# Mutating a helical minibinder against glycine cleavage system H protein

The target was glycine cleavage system H protein from a Poribacteria bacterium, possibly just one domain of it.

Target sequence: MDKLKNWYYQQWRVTVRYSKTHSWVELEDKETAIIGISDKAQFRLGEIIYVELPEVGDEFEQDEPMGSLESIDGAVVTFYSPITGEVIEVNEALDSSPDLINRSPEGDGWIAKMRIEIPREIGLLMTPEQYERYDEDDFDDGYEEYEEEEYY

Starting minibinder, 91 residues: SRRRREEEEQELEDEAEDAILSFALDGVAIRKKATRKAMAIVREMLRNGDGDEEEARAFLKELEQNLKELEKKEEKLLRMREELQRERAAR

The site included an aromatic helical face (Trp7, Tyr8, Tyr9, Trp12), a largely charged strand and loop (Glu26 to Glu31), and a patch around Pro119. Two binder helices lay across it. Every structure and binding effect described here was computed, not measured.

Each mutant was made from the parent sequence, meaning the best design so far, and compared with it. Mutated residues always belong to the binder.

## 1. Leu12 to Tyr, Arg31 to Met, Glu55 to Ile

On helix 1, Leu12 grazed target Arg120, while Arg31 hydrogen-bonded to Trp12 and Thr15 and paired with Glu26. On helix 2, Glu55 touched target Met1 and paired with Lys5, close to the like-charged Asp2.

The mutant underperformed in silico and was dropped. It had no reliable pose, leaving the cause unclear.

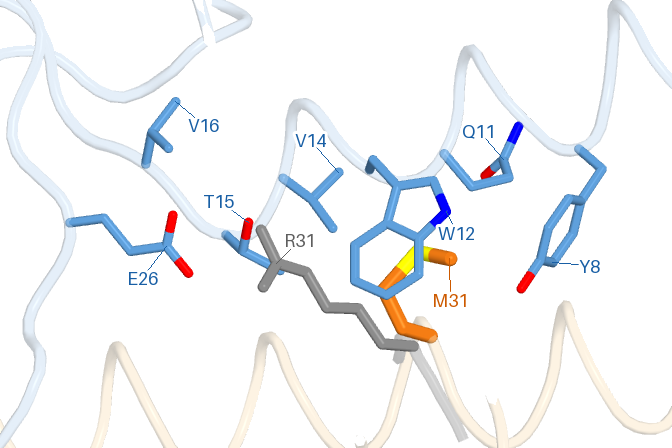
Arg31 (gray) to Met (orange), with target residues including Trp12, Thr15 and Glu26 in blue. The close-ups each come from a single predicted structure, whose polar contacts are dashed; the text counts only contacts that most of the models share.

## 2. Ile41 to Val, Glu62 to Gln, Lys73 to Pro

Ile41 rested against target Leu4, Glu62 hydrogen-bonded to Tyr9, and Lys73 engaged Glu26 and the Leu27 backbone.

Predicted binding hardly changed, so the parent sequence stayed. Val41 still reached Leu4, but Gln62 and Pro73 made no lasting contacts. New links from binder Glu17 and Leu21 to target Lys30 may have compensated.

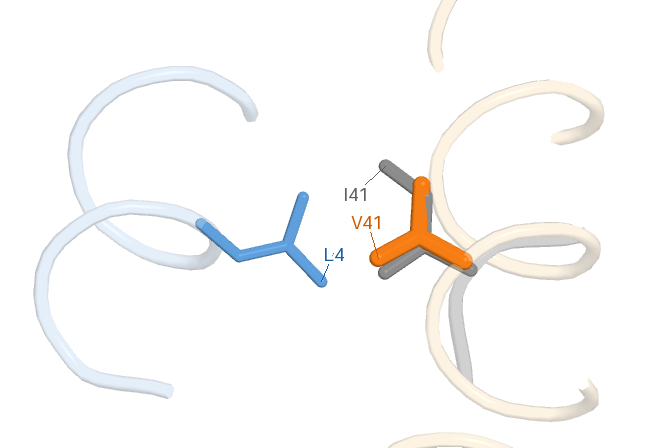
Ile41 to Val beside target Leu4.

## 3. Glu55 to Leu, Leu63 to Tyr, Lys73 to Asn

Along helix 2, Glu55 formed a salt bridge with target Lys5, Leu63 lay against Tyr8, and Lys73 paired with Glu26.

These mutations were predicted to weaken binding and were discarded. The binder could not be placed with confidence. A larger residue at 63 might crowd Tyr8, but that was not tested alone.

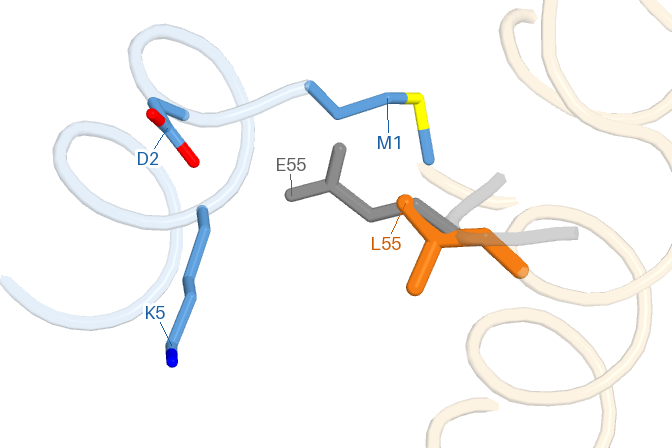
Glu55 to Leu near target Met1, Asp2 and Lys5.

## 4. Phe23 to Leu, Ala38 to Tyr, Lys76 to Ile

Phe23 covered target Thr15, Val16 and Arg17. Ala38 lightly contacted target Leu4, Trp7 and Tyr8, and Lys76 paired with Asp29.

The set was predicted to destabilize the complex and was not kept. No dependable pose emerged, possibly because tyrosine did not fit where alanine had faced the target helix.

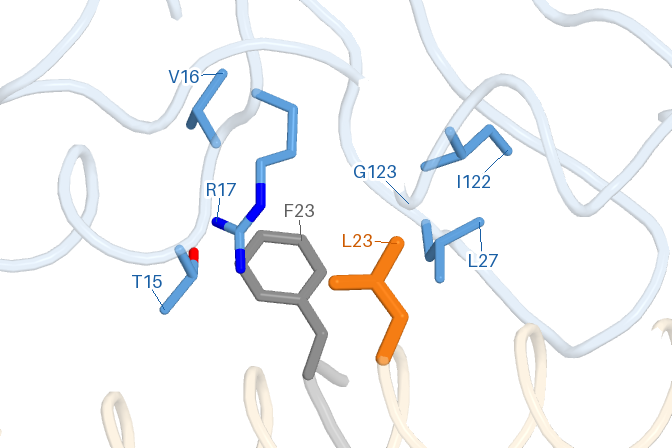
Phe23 to Leu, with target Thr15, Val16, Arg17 and Leu27.

## 5. Ile20 to Lys, Leu63 to Val, Leu70 to Phe

All three made nonpolar contacts: Ile20 with target Leu27 and Pro119, Leu63 with Tyr8, and Leu70 with Trp12.

In silico, this mutant underperformed the parent sequence, which remained. Its placement was uncertain. Putting a charge on a hydrophobic patch was a plausible cost, though either leucine mutation could have contributed.

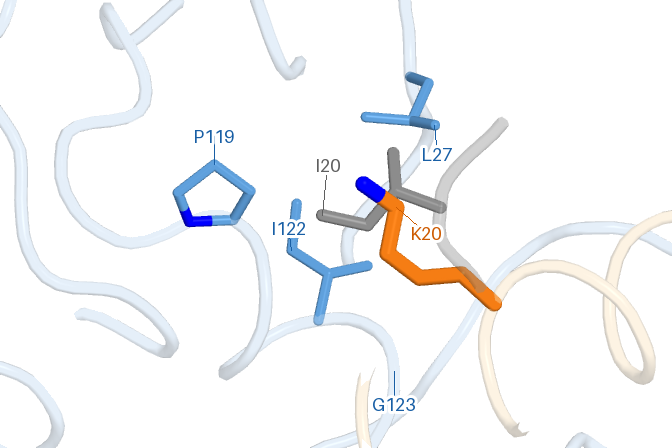
Ile20 to Lys among target Leu27, Pro119 and Ile122.

## 6. Phe23 to Trp, Ala56 to Glu, Lys76 to Val

Phe23 lay over target Thr15 to Arg17, Ala56 brushed Met1, and Lys76 formed a salt bridge with Asp29.

The computed outcome was neutral, and nothing was carried forward. The pose shifted: Glu56 met Met1 as binder Met45 left it, while Trp23 and Val76 had no steady partners. The contacts did not explain the tie.

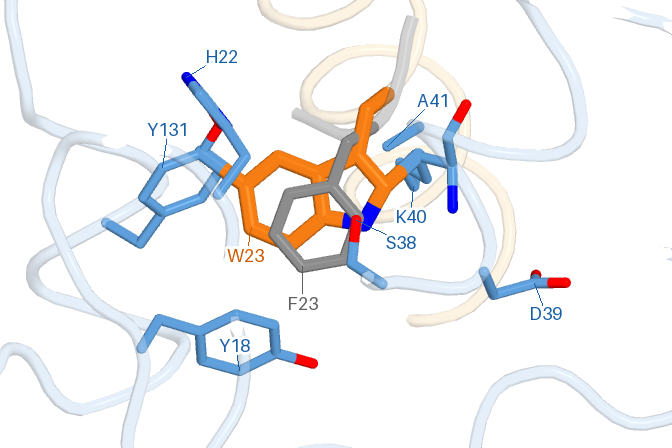
Phe23 to Trp, with the old binder overlaid on the new pose, near target Tyr18, His22, Asp39 and Tyr131.

## 7. Ala24 to Ile

Ala24, on helix 1, only just reached target Leu27.

This single mutation was predicted to strengthen binding greatly, and the mutant became the parent sequence. Ile24 packed against both Leu27 and Asp29, although binder Arg31 lost its packing with target Thr15. The branched hydrophobic side chain probably filled space beside the strand that a methyl group had left open.

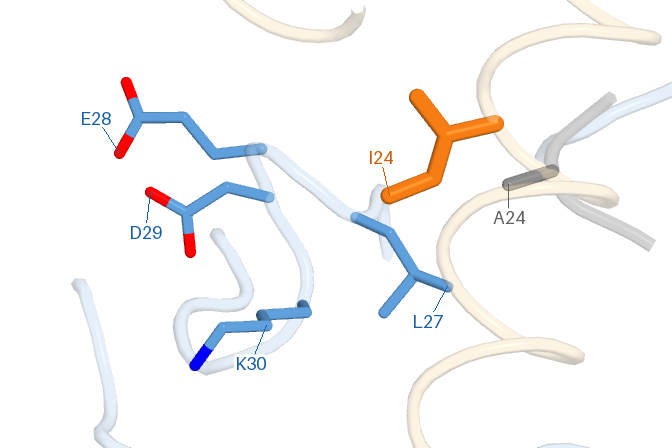
Ala24 to Ile against target Leu27 through Lys30.

## 8. Arg31 to Val, Ala56 to Asn, Met80 to Gln

Arg31 held its polar links to target Trp12, Thr15 and Glu26. Ala56 skimmed target Met1, and Met80, on helix 2, leaned on Asp29 and Lys30.

The mutant outperformed the parent sequence in silico, and all three mutations were kept. Val31 retained only packing with Trp12, suggesting that arginine's polar network was dispensable. Gln80 hydrogen-bonded to Asp29, and Asn56 had no persistent contact. Binder Ala16, Ile20 and Glu62 gained packing with target Arg120, Ile122 and Tyr9, respectively. No one mutation could be credited.

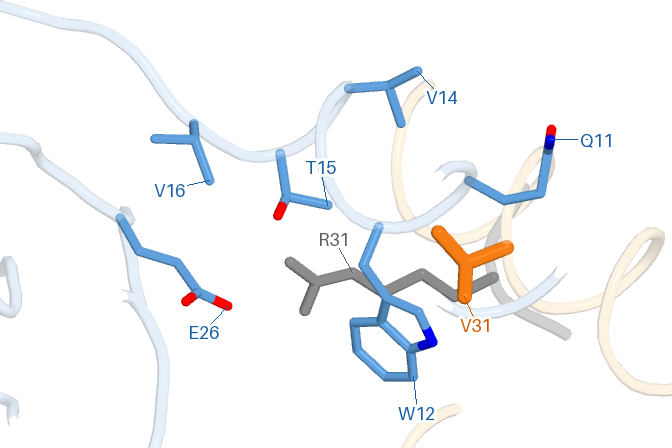
Arg31 to Val near target Trp12, Thr15 and Glu26.

## 9. Ile24 to Met, Glu55 to Ala, Gln80 to Asn

Ile24 sat against target Leu27 and Asp29, Glu55 paired with Lys5, and Gln80 hydrogen-bonded to Asp29.

Binding was predicted to weaken sharply, so the mutant was dropped. Met24 kept the same partners, Ala55 had none, and the shorter Asn80 touched target Lys30 instead. Binder Lys76 lost its salbridge to Asp29, and Leu77 its packing there. A loosened hold on that residue may explain the decline.

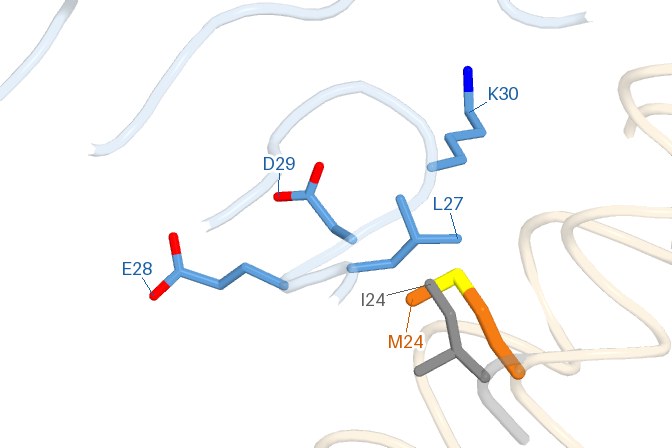
Ile24 to Met beside target Leu27 through Lys30.

## 10. Glu55 to Gln, Glu62 to Leu, Lys76 to Arg

Glu55 and Lys76 formed salt bridges with target Lys5 and Asp29, while Glu62 hydrogen-bonded to Tyr9.

Predicted stability was about the same, and the parent sequence stood. All three interactions disappeared, with Leu62 just grazing Tyr9 and Arg76 brushing target Glu28. Such polar contacts may add little because water competes for them.

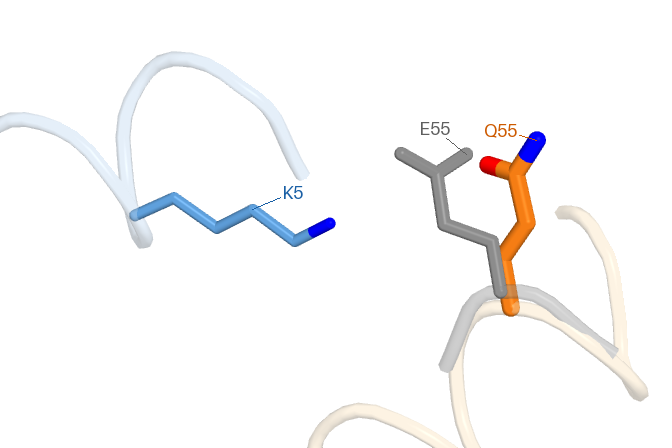
Glu55 to Gln near target Lys5.

## 11. Leu21 to Ile, Met39 to Gln, Leu77 to Val

Leu21, on helix 1, contacted target Lys30, and Leu77, on helix 2, contacted Asp29. Met39 had no regular target partner.

Together the mutations were predicted to stabilize the complex, and all entered the parent sequence. Ile21 and Val77 kept the same partners, and Gln39 still had none. Binder Glu17 lost its Lys30 contacts and Gln80 its hydrogen bond to Asp29, so the contacts did not account for the gain.

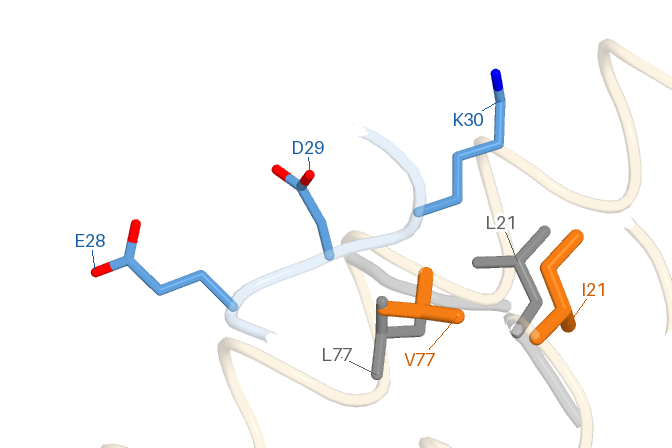
Leu77 to Val and Leu21 to Ile around target Glu28, Asp29 and Lys30.

## 12. Asn66 to Lys

Asn66, on helix 2, hydrogen-bonded to target Tyr8 and touched Trp12.

The mutation left predicted binding essentially unchanged and was not adopted. Lys66 still lay against Trp12 but lacked the hydrogen bond, which therefore seemed inessential. Binder Glu62 also lost its packing with target Tyr9.

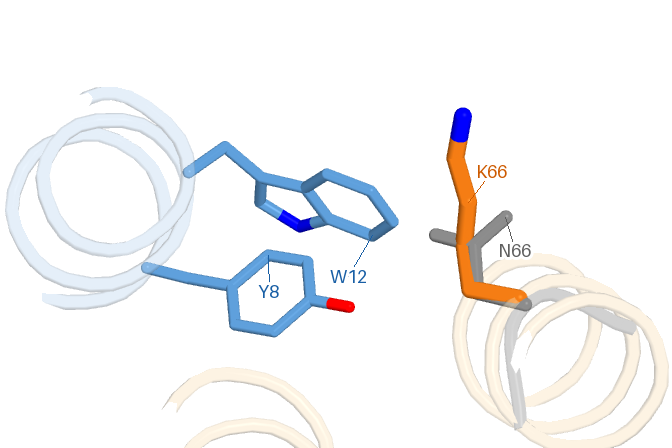
Asn66 to Lys beside target Tyr8 and Trp12.

## 13. Ala16 to Ile, Phe23 to Asn, Lys76 to Asn

Ala16 touched target Pro119 and Arg120, Phe23 covered Thr15, Arg17 and Leu27, and Lys76 paired with Asp29.

In silico, the mutant roughly matched the parent sequence without replacing it. Ile16 kept both partners, Asn23 disengaged, and Asn76 scarcely reached Asp29. Restored links from binder Lys73 to target Glu26 and from Gln80 to Asp29 may have offset the losses.

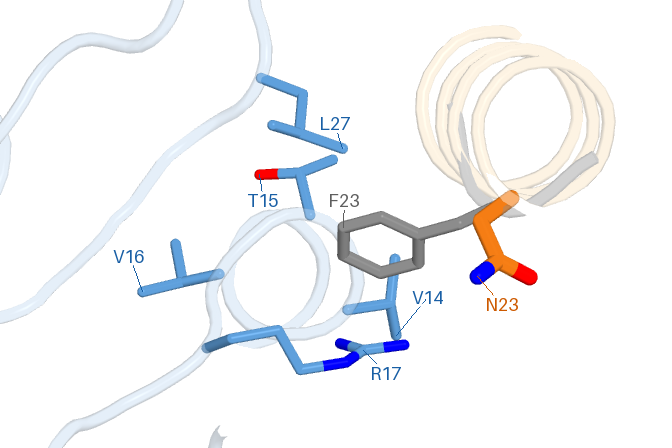
Phe23 to Asn near target Thr15, Arg17 and Leu27.

## 14. Ala38 to Trp, Glu62 to Leu, Gln80 to Val

Ala38 nestled against target Tyr8, and Glu62 engaged Tyr9. Gln80 touched target Asp29 and hydrogen-bonded to the Lys30 backbone.

The combination was predicted to destabilize the complex severely and was discarded. It gave no trustworthy pose. Since Leu62 had been tolerated in mutant 10, the likelier causes were crowding by Trp38, echoing mutant 4, or loss of the Gln80 amide.

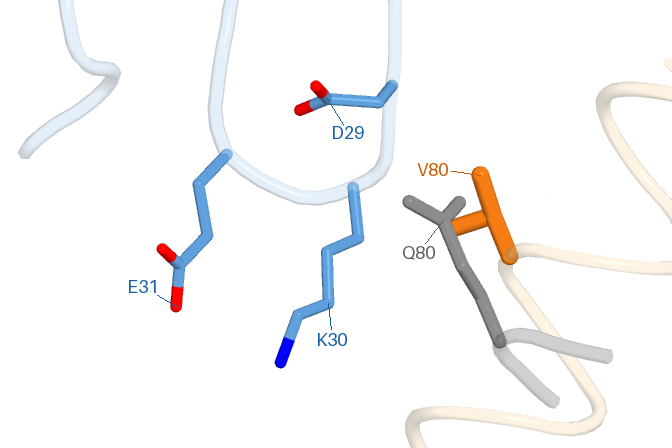
Gln80 to Val beside target Asp29, Lys30 and Glu31.

## 15. Asn66 to Asp

Asn66 still spanned target Tyr8 and Trp12.

No appreciable change in binding was predicted, and asparagine stayed. Asp66 preserved both the hydrogen bond and the packing, probably because it has a similar shape and can also accept a bond from the tyrosine hydroxyl.

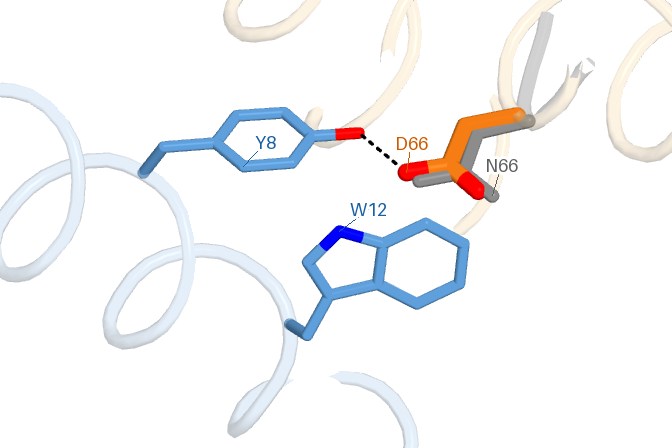
Asn66 to Asp with target Tyr8 and Trp12.

## 16. Gly27 to His, Thr35 to Phe, Lys76 to Arg

On helix 1, Gly27 skimmed target Val14 and Thr15, and Thr35 hydrogen-bonded to Tyr8. Lys76 paired with target Asp29.

This mutant underperformed by a wide margin in silico and was dropped. His27 contacted target Trp12 and Thr15, Phe35 touched Tyr8 without the hydrogen bond, and Arg76 kept the salt bridge. Binder Ile30 and Glu62 lost packing with target Val14 and Tyr9, suggesting that bulk at 27 or 35 disturbed the fit.

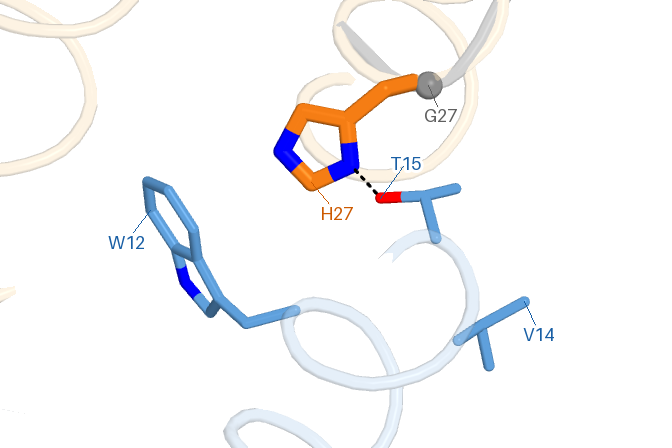
Gly27 to His near target Trp12, Val14 and Thr15.

## What this target wants from a binder

Mutant 11 was the best design and far outperformed the start in silico, with a confidently predicted interface. It carried Ile21, Ile24, Val31, Gln39, Asn56, Val77 and Gln80.

Final sequence: SRRRREEEEQELEDEAEDAIISFILDGVAIVKKATRKAQAIVREMLRNGDGDEEENRAFLKELEQNLKELEKKEEKVLRQREELQRERAAR

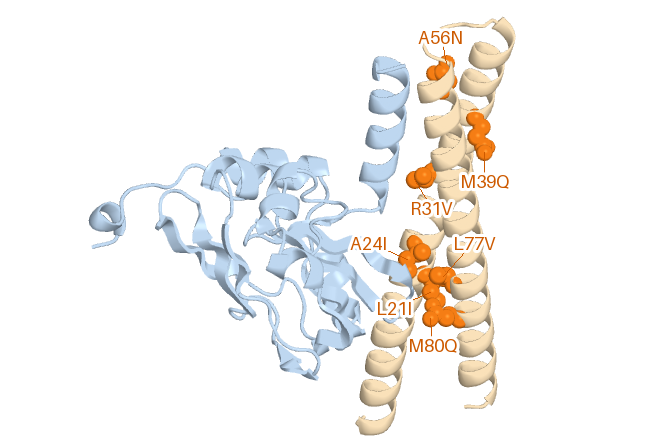
The final complex, with the target pale blue, the binder pale orange and side chains that differ from the start as orange spheres.

The predictions most clearly favored isoleucine at binder position 24, against target Leu27 and Asp29, the only gain traced to a single mutation. Nearby, they favored branched Ile21 and Val77 with a hydrogen-bonding Gln80 around target Asp29 and Lys30, although these arrived alongside other mutations.

Hydrophobic residues carried much of the remaining modelled interface. Binder Ile20 met the target's Pro119 patch, Val31 and Leu70 met Trp12, and Phe59 (never varied) and Leu63 met Tyr8, to which binder Thr35 also hydrogen-bonded. Position 66 accepted neutral, positive and negative polar side chains, and the salt bridges from 55 and 76 appeared optional.

The predictions disfavored sets with bulky rings at binder positions 27, 35 or 38, lysine at 20, or methionine at 24 together with asparagine at 80. Each of those mutants carried several mutations, so the individual warnings remain inferences.